A nanobody against an addiction module component from Prolixibacter denitrificans

The binder covers the amino-terminal end of its target, an addiction module component from Prolixibacter denitrificans. The surface is mostly helical, with methionine, isoleucine and valine side chains lying beside lysine, arginine and a few acids. All structures and binding outcomes here are computed, with no experiment behind them.

Target sequence: MNISLMKKIVREVDKNQIPESFLKGRTIESEADLSAVVESYRETVGTVKSVKSDEDLNKDIQEWAAKGSDK

Starting nanobody: QVQLVESGGGLVQPGGSLRLSCAASGFTFSNAIDGWFRQDPGKEREFVAALTTIGGLTAYADSVKGRFTISRDNAKNTLYLQMNNPKPEDTAVYYCARDELRGDSTSETDFDYWGQGTQVTVSS

This is the structural model for those sequences.
């Protein structure tokens, strides 16, 4: 582990909004490890998204649109 | 604006211990790297230890592995460096730093905020 890898980890965590609970117990000692964790998270989010009801998703979109239509 | 203030420096005997503190003030956001660096006069700053604020990942310079421990108390917004078994070559000004990754820099010493430094002297 070096600072360069740490910076890449934090940037990917922030970019993908990866929660701390998802990182718990994982070992990241290379860029390959980081890529695997990010891909695993993206697969997990895809699975959760597919079980969320269309009604809940539409409600979230409408609330978002009502709050900030121009930015 | 983040302000960082180091404390706890001083004179320590070889084989003893010393704990440095870095109190942060101002807004602090979650996704950052906290670090300790040190500098001899006339030389570039040298990495000592770092800690991610999310996930608690740590990194150490080879010269301090097994002797120094970085930690953070989030309730007090304070970063620590526990220096066990210090050696005369650990004598330096120690700086705490925080990188909120505001730029694209890949430099290992390019951090957004720096403290003023605290002197650690290990007697020979």
């Amino acid at each position: 582990m070096n600072i360069s890898l740490m910076k890449k980890i934090v940037r990917e965590v922030d970019k993908n909004q990866i929660p701390e609970s998802f990182l718990k117990g994982r070992t990241i000692e290379s860029e390959a490890d980081l890529s695997a964790v990010v891909e695993s998270y993206r697969e997990t989010v895809g699975t959760v998204k597919s079980v969320k009801s269309d009604e809940d998703l539409n409600k979230d979109i409408q609330e978002w649109a009502a709050k900030g239509s121009d930015k | 604006q983040v302000q960082l203030v180091e404390s706890g420096g001083g004179l320590v005997q070889p084989g003893g211990s010393l704990r440095l503190s870095c109190a942060a003030s101002g807004f602090t956001f979650s996704n950052a790297i906290d670090g300790w660096f040190r500098q001899d006069p006339g030389k570039e700053r040298e990495f000592v230890a770092a800690l991610t604020t999310i996930g608690g990942l740590t990194a150490y310079a080879d010269s301090v592995k097994g002797r120094f421990t970085i930690s953070r108390d989030n309730a007090k917004n304070t970063l620590y460096l526990q220096m066990n078994n210090p050696k005369p070559e650990d004598t330096a000004v120690y700086y705490c730093a925080r990188d909120e990754l505001r730029g694209d820099s890949t430099s290992e010493t390019d951090f957004d905020y720096w403290g003023q430094g605290t002197q650690v002297t290990v007697s020979s």

Numbering runs sequentially along each chain and follows no antibody scheme. Every residue mentioned up to 28 is the target's, and every one from 31 upward is the binder's. At the outset, CDR1 lies across the target's first helix, CDR2 spans Met1 to Glu20, CDR3 faces Lys7 and Arg11, and framework Phe37 and Phe47 cover Ile3. Each variant is built on the incumbent, the best design so far.

The first variant combines A32G, L57S and D104S. Leu57 rests against target Met1 and Ile9, while Ala32 and Asp104 only brush the target. With the binder modified this way, predicted affinity holds steady, and the starting design stays. Ser57 merely grazes those residues, so the leucine seems to contribute little, though new contacts from Asn31 and Ile54 may compensate.

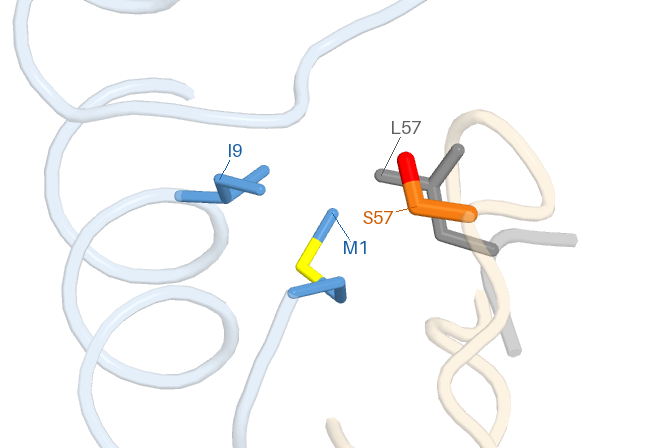
L57S beside target Met1 and Ile9, with the old side chain gray, the new one orange and target residues blue. Only one of the repeated predictions is pictured each time, with dashes for its possible hydrogen bonds; the text follows the consensus of the predictions, so the two can differ.

G55A and L57F both fall in CDR2, where the backbone of Gly55 hydrogen-bonds to target Glu20 and Leu57 meets Met1 and Ile9. They leave the modelled hold on the target far tighter, and this variant becomes the incumbent. Ala55 keeps the bond and adds Leu23, Phe57 reaches on to Ile28, and Ile54 settles against Val13 and Leu23. Fuller burial of this nonpolar patch probably explains the gain, though the pair cannot be separated here.

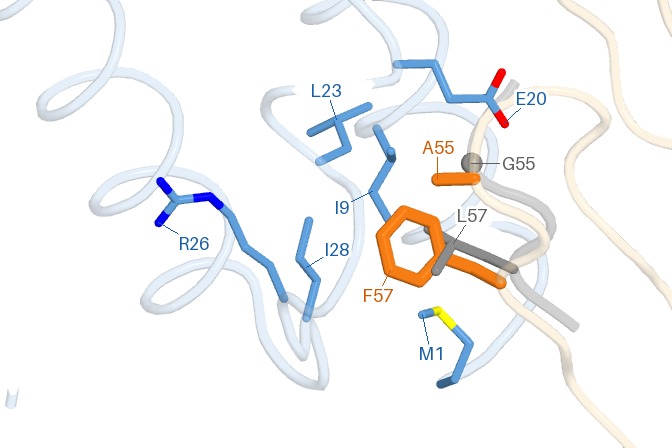
L57F and G55A near target Met1, Ile9, Glu20, Leu23 and Ile28.

Next come N31G, T52Y and L101K. Asn31 hydrogen-bonds to target Asp14, Thr52 touches Met6, and Leu101 lies along Lys7, Val10 and Arg11. With these in place, the binder is predicted to underperform the incumbent. The Asp14 bond goes and Lys101 finds no lasting partner, perhaps repelled by its basic neighbors. Tyr52 extends to Ile9 and Val10, but Ile54 loses Val13 and Leu23, which suggests crowding.

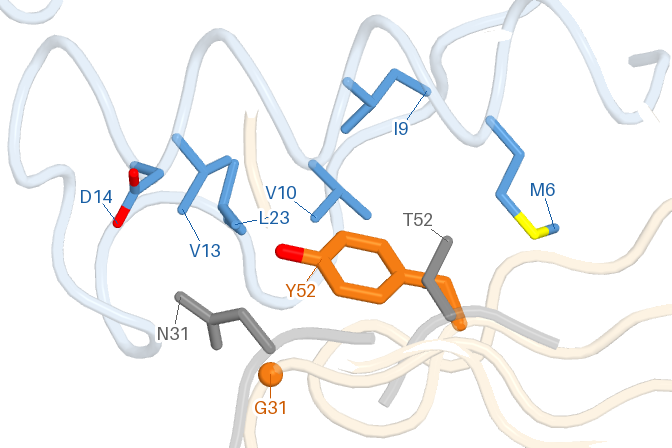
T52Y and N31G near target Met6, Ile9, Val10 and Asp14.

N31K, A55Y and E108T replace the partner of target Asp14, the alanine against Leu23, and a glutamate that touches Ile3 and hydrogen-bonds to the Ser4 backbone. Against the incumbent, this variant likely loses on binding, and heavily. Lys31 forms a salt bridge with Asp14, but Thr108 drops Ser4. Tyr55 covers Val13, Glu20 and Leu23 just as Ile54 loses them, so the ring seems to displace its neighbor.

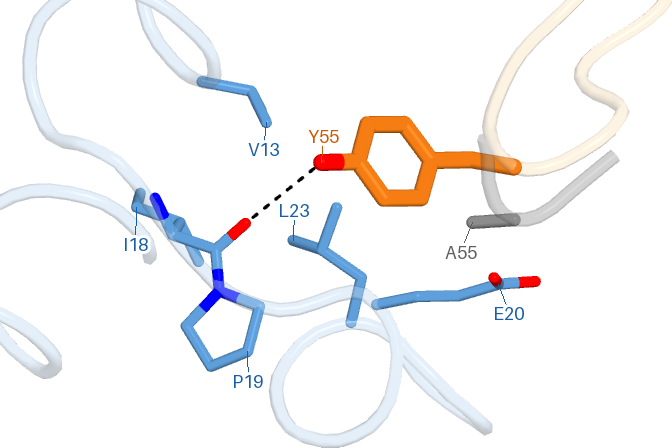
A55Y near target Val13, Ile18, Glu20 and Leu23.

I54K and E108L remove the isoleucine lying on target Val13, Glu20 and Leu23 and the glutamate bonded to Ser4. The variant loses predicted affinity. Lys54 stays beside Glu20 and hydrogen-bonds to the Ile18 backbone but abandons the nonpolar pair, while Leu108 keeps only Ile3. Each side chain plausibly has the wrong polarity for its surroundings.

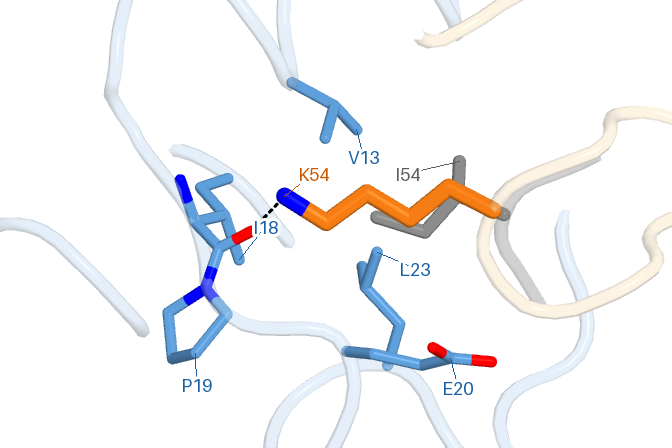
I54K near target Val13, Ile18, Glu20 and Leu23.

In A50N, S107R and E108F, the old residues are an alanine on target Met6, a serine whose backbone bonds to Lys7, and Glu108 at Ile3 and Ser4. Through these mutations, computed affinity falls sharply. Both hydrogen bonds disappear, and the framework phenylalanines come off Ile3. An arginine beside Lys7 may be repelled, and a polar Asn50 may sit poorly against methionine.

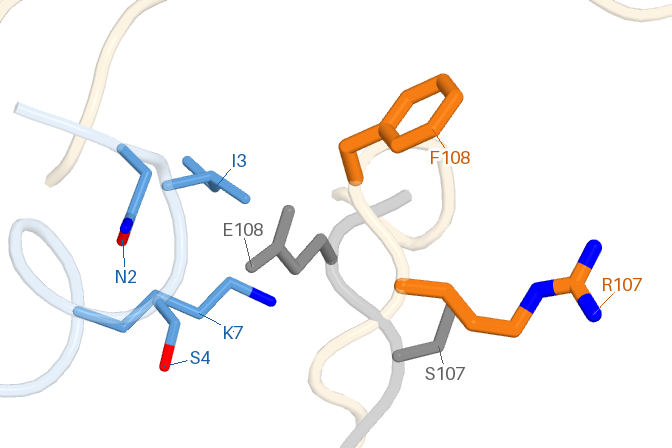
E108F and S107R near target Ile3, Ser4 and Lys7.

A55G and L101G strip away the methyl touching target Leu23 and the leucine along Lys7, Val10 and Arg11. They leave the predicted hold about as it was, and the incumbent stands. Gly55 still bonds to Glu20, while Gly101 makes no steady contact. Neither side chain looks essential, which points to Phe57 as the main source of the earlier gain.

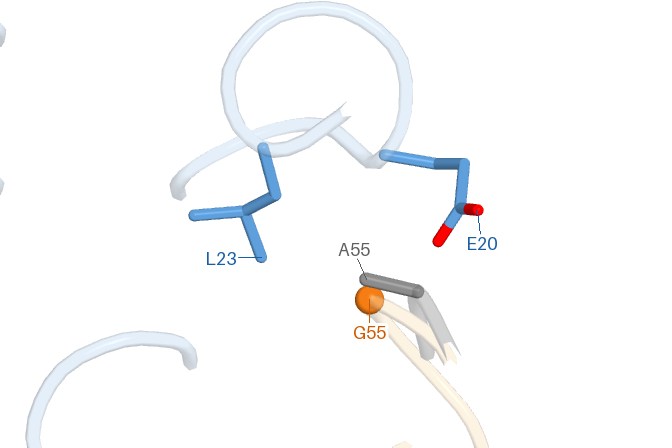
A55G beside target Glu20 and Leu23.

F57L comes with T58D. Phe57 spans target Met1, Ile9 and Ile28, and Thr58 only skims Met1 and Met6. With both mutations in place, the modelled binder falls far short of the incumbent. Leu57 retains Ile9 alone, and Asp58 remains peripheral. Losing the ring's reach is the likeliest cause, although the added charge could contribute.

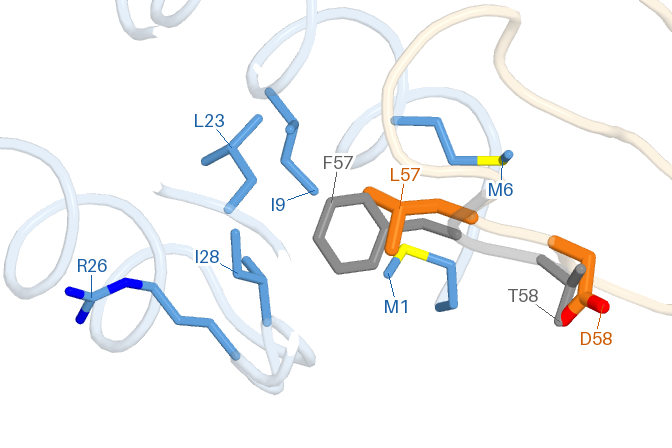
F57L and T58D near target Met1, Met6, Ile9 and Ile28.

N31S, L101Q and F111M alter the hydrogen-bond partner of target Asp14, the leucine by Val10, and a phenylalanine on Ile3. Against the incumbent, they likely lose on binding. Ser31 preserves the bond and Gln101 makes one to Arg11, but Met111 leaves Ile3, and Asp99 loses its salt bridge with Lys7. Since glycine was tolerated at 101, those losses seem the better suspects.

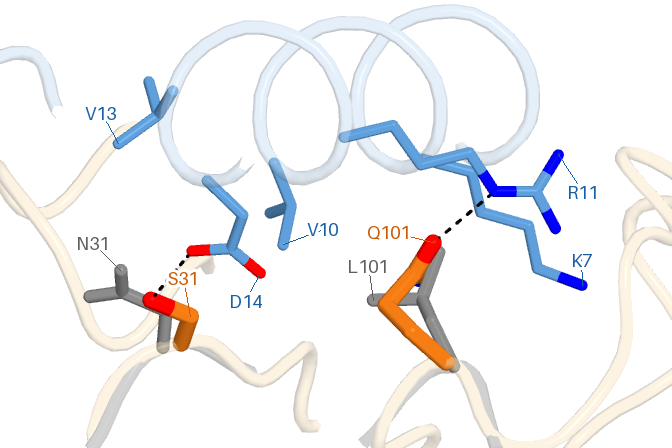
L101Q and N31S near target Lys7, Val10, Arg11 and Asp14.

Another variant joins A55G, L101P and D112Q. Ala55 touches target Glu20 and Leu23, Leu101 meets Lys7, Val10 and Arg11, and Asp112 has no regular partner. It keeps its predicted affinity without displacing the incumbent. Pro101 covers the same residues as leucine, Gly55 makes only glancing contact, and Gln112 stays clear. Again, the side chains at 55 and 101 appear replaceable.

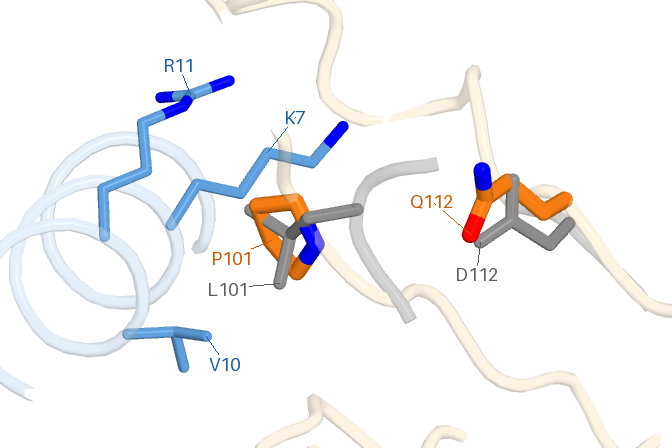
L101P and D112Q, with target Lys7, Val10 and Arg11.

I33Y, G103W and F111L act on an isoleucine seated against target Met6, Lys7 and Val10, a glycine whose backbone bonds to Arg11, and the phenylalanine on Ile3. So modified, the binder's predicted affinity plunges. No reliable bound arrangement emerges, so there are no new contacts to read. The big rings may simply not fit against the helix.

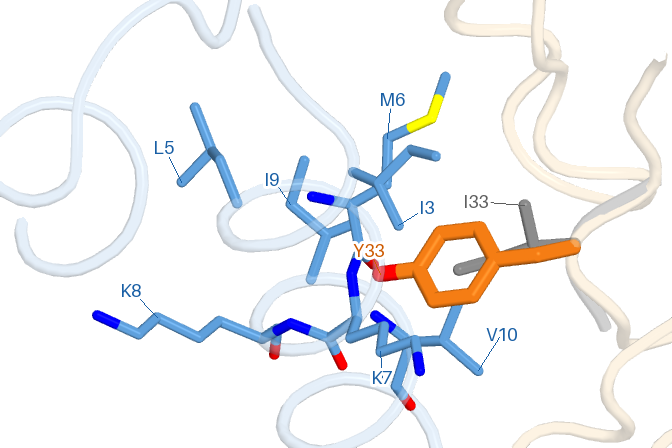
I33Y laid onto the earlier design's pose, near target Met6, Lys7 and Val10.

L51K, T52F and I54K cluster in CDR2. Leu51 grazes target Met6, Thr52 rests on it, and Ile54 covers Val13, Glu20 and Leu23. The set leaves the computed hold looser. Phe52 spreads to Val10 and Val13, but Lys54 hardly reaches Glu20, and Ala55 loses its bond there. A ring at 52 may push the loop out of position, with lysine again a poor substitute at 54.

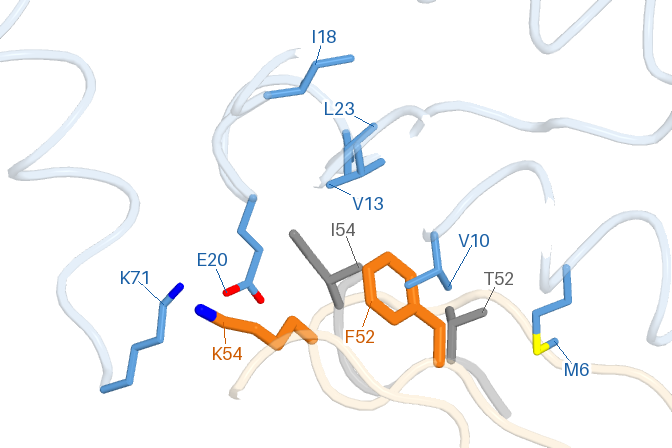
I54K and T52F near target Met6, Val10, Val13, Glu20 and Leu23.

A50I and T52N change small residues that both touch target Met6. With them in place, the binder is expected to do far worse than the incumbent. Its position on the target becomes too uncertain to describe. My inference is that Met6 leaves little room for a branched side chain at 50 or an amide at 52.

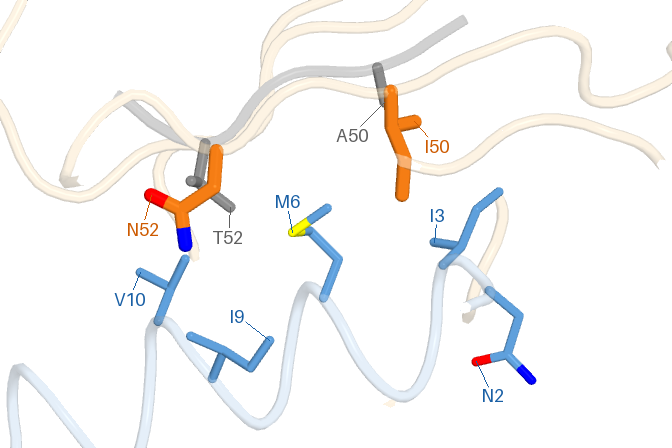
A50I and T52N near target Ile3, Met6 and Val10.

Of the positions changed by D34E, I54F and T106D, only Ile54 has steady contacts, with target Val13, Glu20 and Leu23. Against the incumbent, the variant likely ties on binding, and it is not kept. Phe54 adds Ile9 and Val10, Asp106 forms a salt bridge with Arg11, and Phe37 slips off Ile3. Position 54 seems to accept a larger nonpolar group, but the extra contacts bring no evident reward.

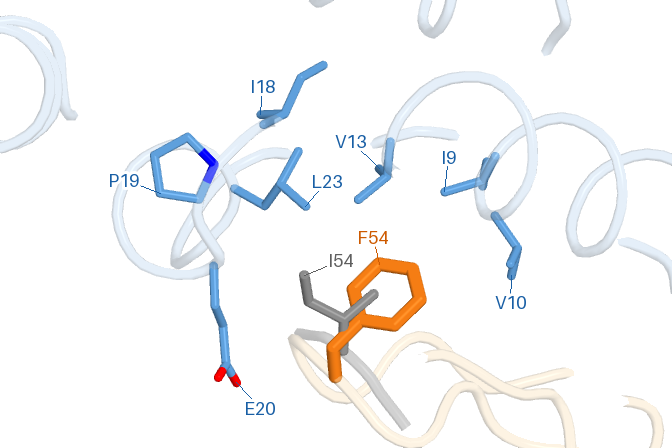
I54F near target Ile9, Val10, Val13, Glu20 and Leu23.

S105F, T106D and S107N run consecutively through CDR3. Ser105 and Thr106 have no steady partners, and the Ser107 backbone bonds to target Lys7. This variant gains predicted affinity and becomes the incumbent. Phe105 lies against Lys7, Lys8 and Arg11, whose long aliphatic stems and positive tips suit an aromatic ring. Asn107 keeps the backbone bond and Asp106 has no fixed partner, so the ring is the likeliest contributor, though it is not isolated. Gly103 gives up its Arg11 bond, and Ile54 loses Val13 and Leu23.

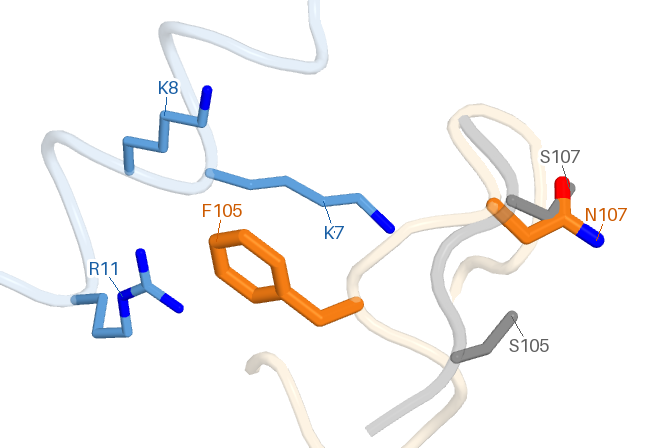
S105F and S107N beside target Lys7, Lys8 and Arg11.

F57W and F105D replace the ring on target Met1, Ile9 and Ile28 and the ring on Lys7, Lys8 and Arg11. Through this pair, modelled affinity drops steeply. Trp57 keeps the old contacts, adds Leu23 and hydrogen-bonds to the Arg26 backbone, whereas Asp105 offers only a backbone bond to Arg11. Uncovering the basic patch may be the cost, despite a new salt bridge from Asp106, but tryptophan could also be too large.

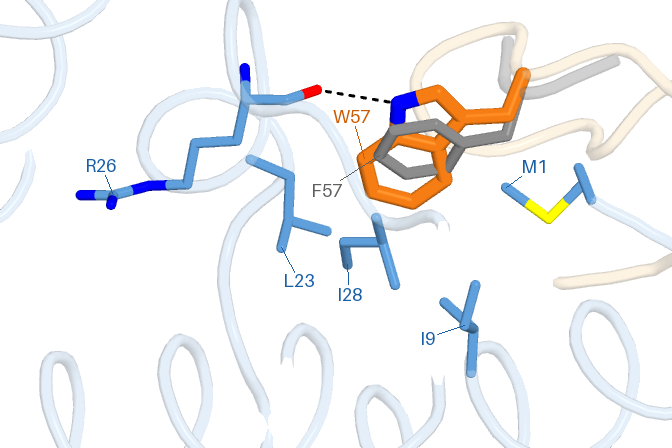
F57W near target Met1, Ile9, Leu23, Arg26 and Ile28.

I33S, A50V and F57L affect the isoleucine on target Met6, Lys7 and Val10, the alanine on Met6, and the ring reaching Ile28. They leave the predicted hold much looser. The complex cannot be modelled with confidence. Serine and leucine would give up nonpolar coverage, and valine may crowd Met6, but the blame cannot be divided.

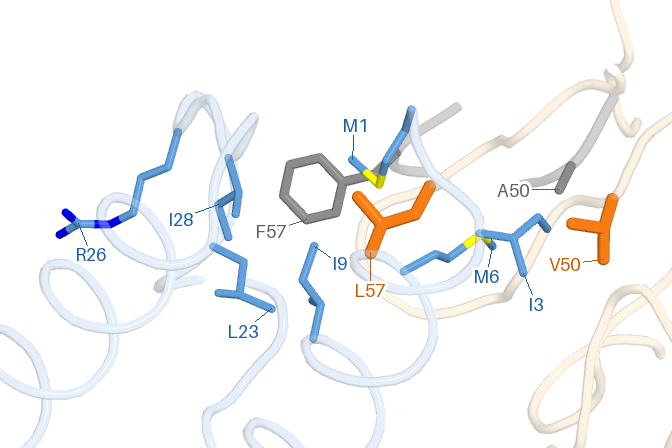
F57L and A50V near target Met1, Met6, Ile9 and Ile28.

T52S trims a residue touching target Met6, while A59W enlarges one nestled against Met1, Asn2 and Met6. With these in place, the binder is predicted to trail the incumbent badly. Ser52 shifts to Val10, and Trp59 lies over Met1, Met6 and Val10. Phe57 loses Met1 and Ile54 loses Glu20, suggesting that the indole wedges CDR2 out of its seat.

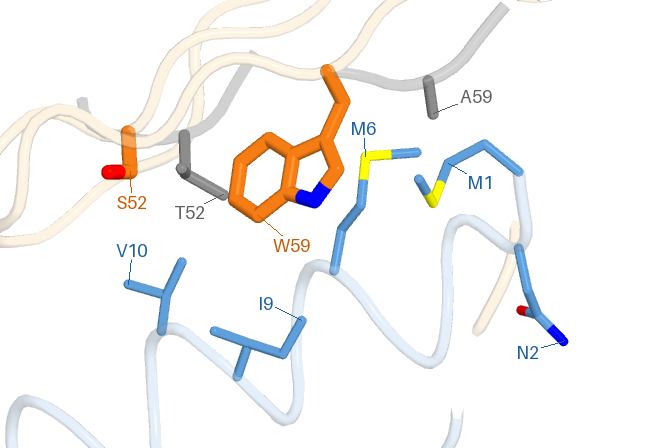
A59W and T52S near target Met1, Asn2, Met6 and Val10.

F57L is paired with D104T. Phe57 covers target Met1, Ile9 and Ile28, and Asp104 just brushes Lys7. Against the incumbent, the pair likely loses on binding by a wide margin. Leu57 holds Met1 and Ile9 but misses Ile28, and Glu108 loses its Ser4 bond. Thr104 stays marginal, so the missing ring is again the most plausible cause.

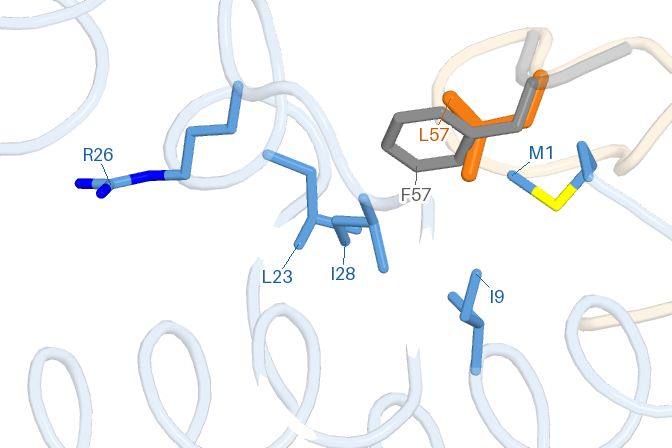
F57L near target Met1, Ile9 and Ile28.

The best design overall carries G55A, L57F, S105F, T106D and S107N. It is predicted to bind far better than the starting nanobody, with moderate confidence in the modelled interface.

Final sequence: QVQLVESGGGLVQPGGSLRLSCAASGFTFSNAIDGWFRQDPGKEREFVAALTTIAGFTAYADSVKGRFTISRDNAKNTLYLQMNNPKPEDTAVYYCARDELRGDFDNETDFDYWGQGTQVTVSS

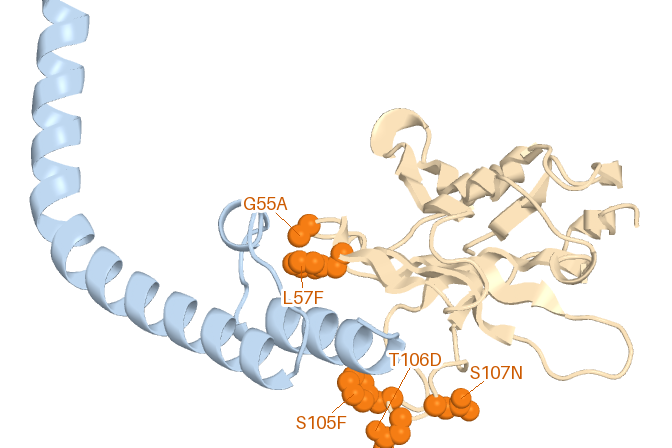
The final complex, with the target pale blue, the binder pale orange and side chains that differ from the start as orange spheres.

The predictions favor a phenylalanine at each side of the site: Phe57 across target Met1, Ile9 and Ile28, and Phe105 against Lys7, Lys8 and Arg11. The case for Phe57 is stronger, since every return to leucine accompanies a large predicted loss. Between them, the models prefer a close fit around Met6, with Ile33 and small side chains at 50, 52 and 59, while Phe37, Phe47 and Phe111 cover Ile3. They also favor keeping the polar links from Asn31 to Asp14, Asp99 to Lys7 and Glu108 to the Ser4 backbone.

There is some freedom at 54, which takes isoleucine or phenylalanine, at 55, which takes alanine or glycine, and at 101, which takes leucine, proline or glycine. The predictions argue against bulk around Met6, a ring at 55, lysine at 54 and positive charge facing Lys7 and Arg11. Because every variant carries several mutations, these preferences remain inferences, but extra contacts repeatedly fail to improve predicted binding when the new side chain unseats its neighbors.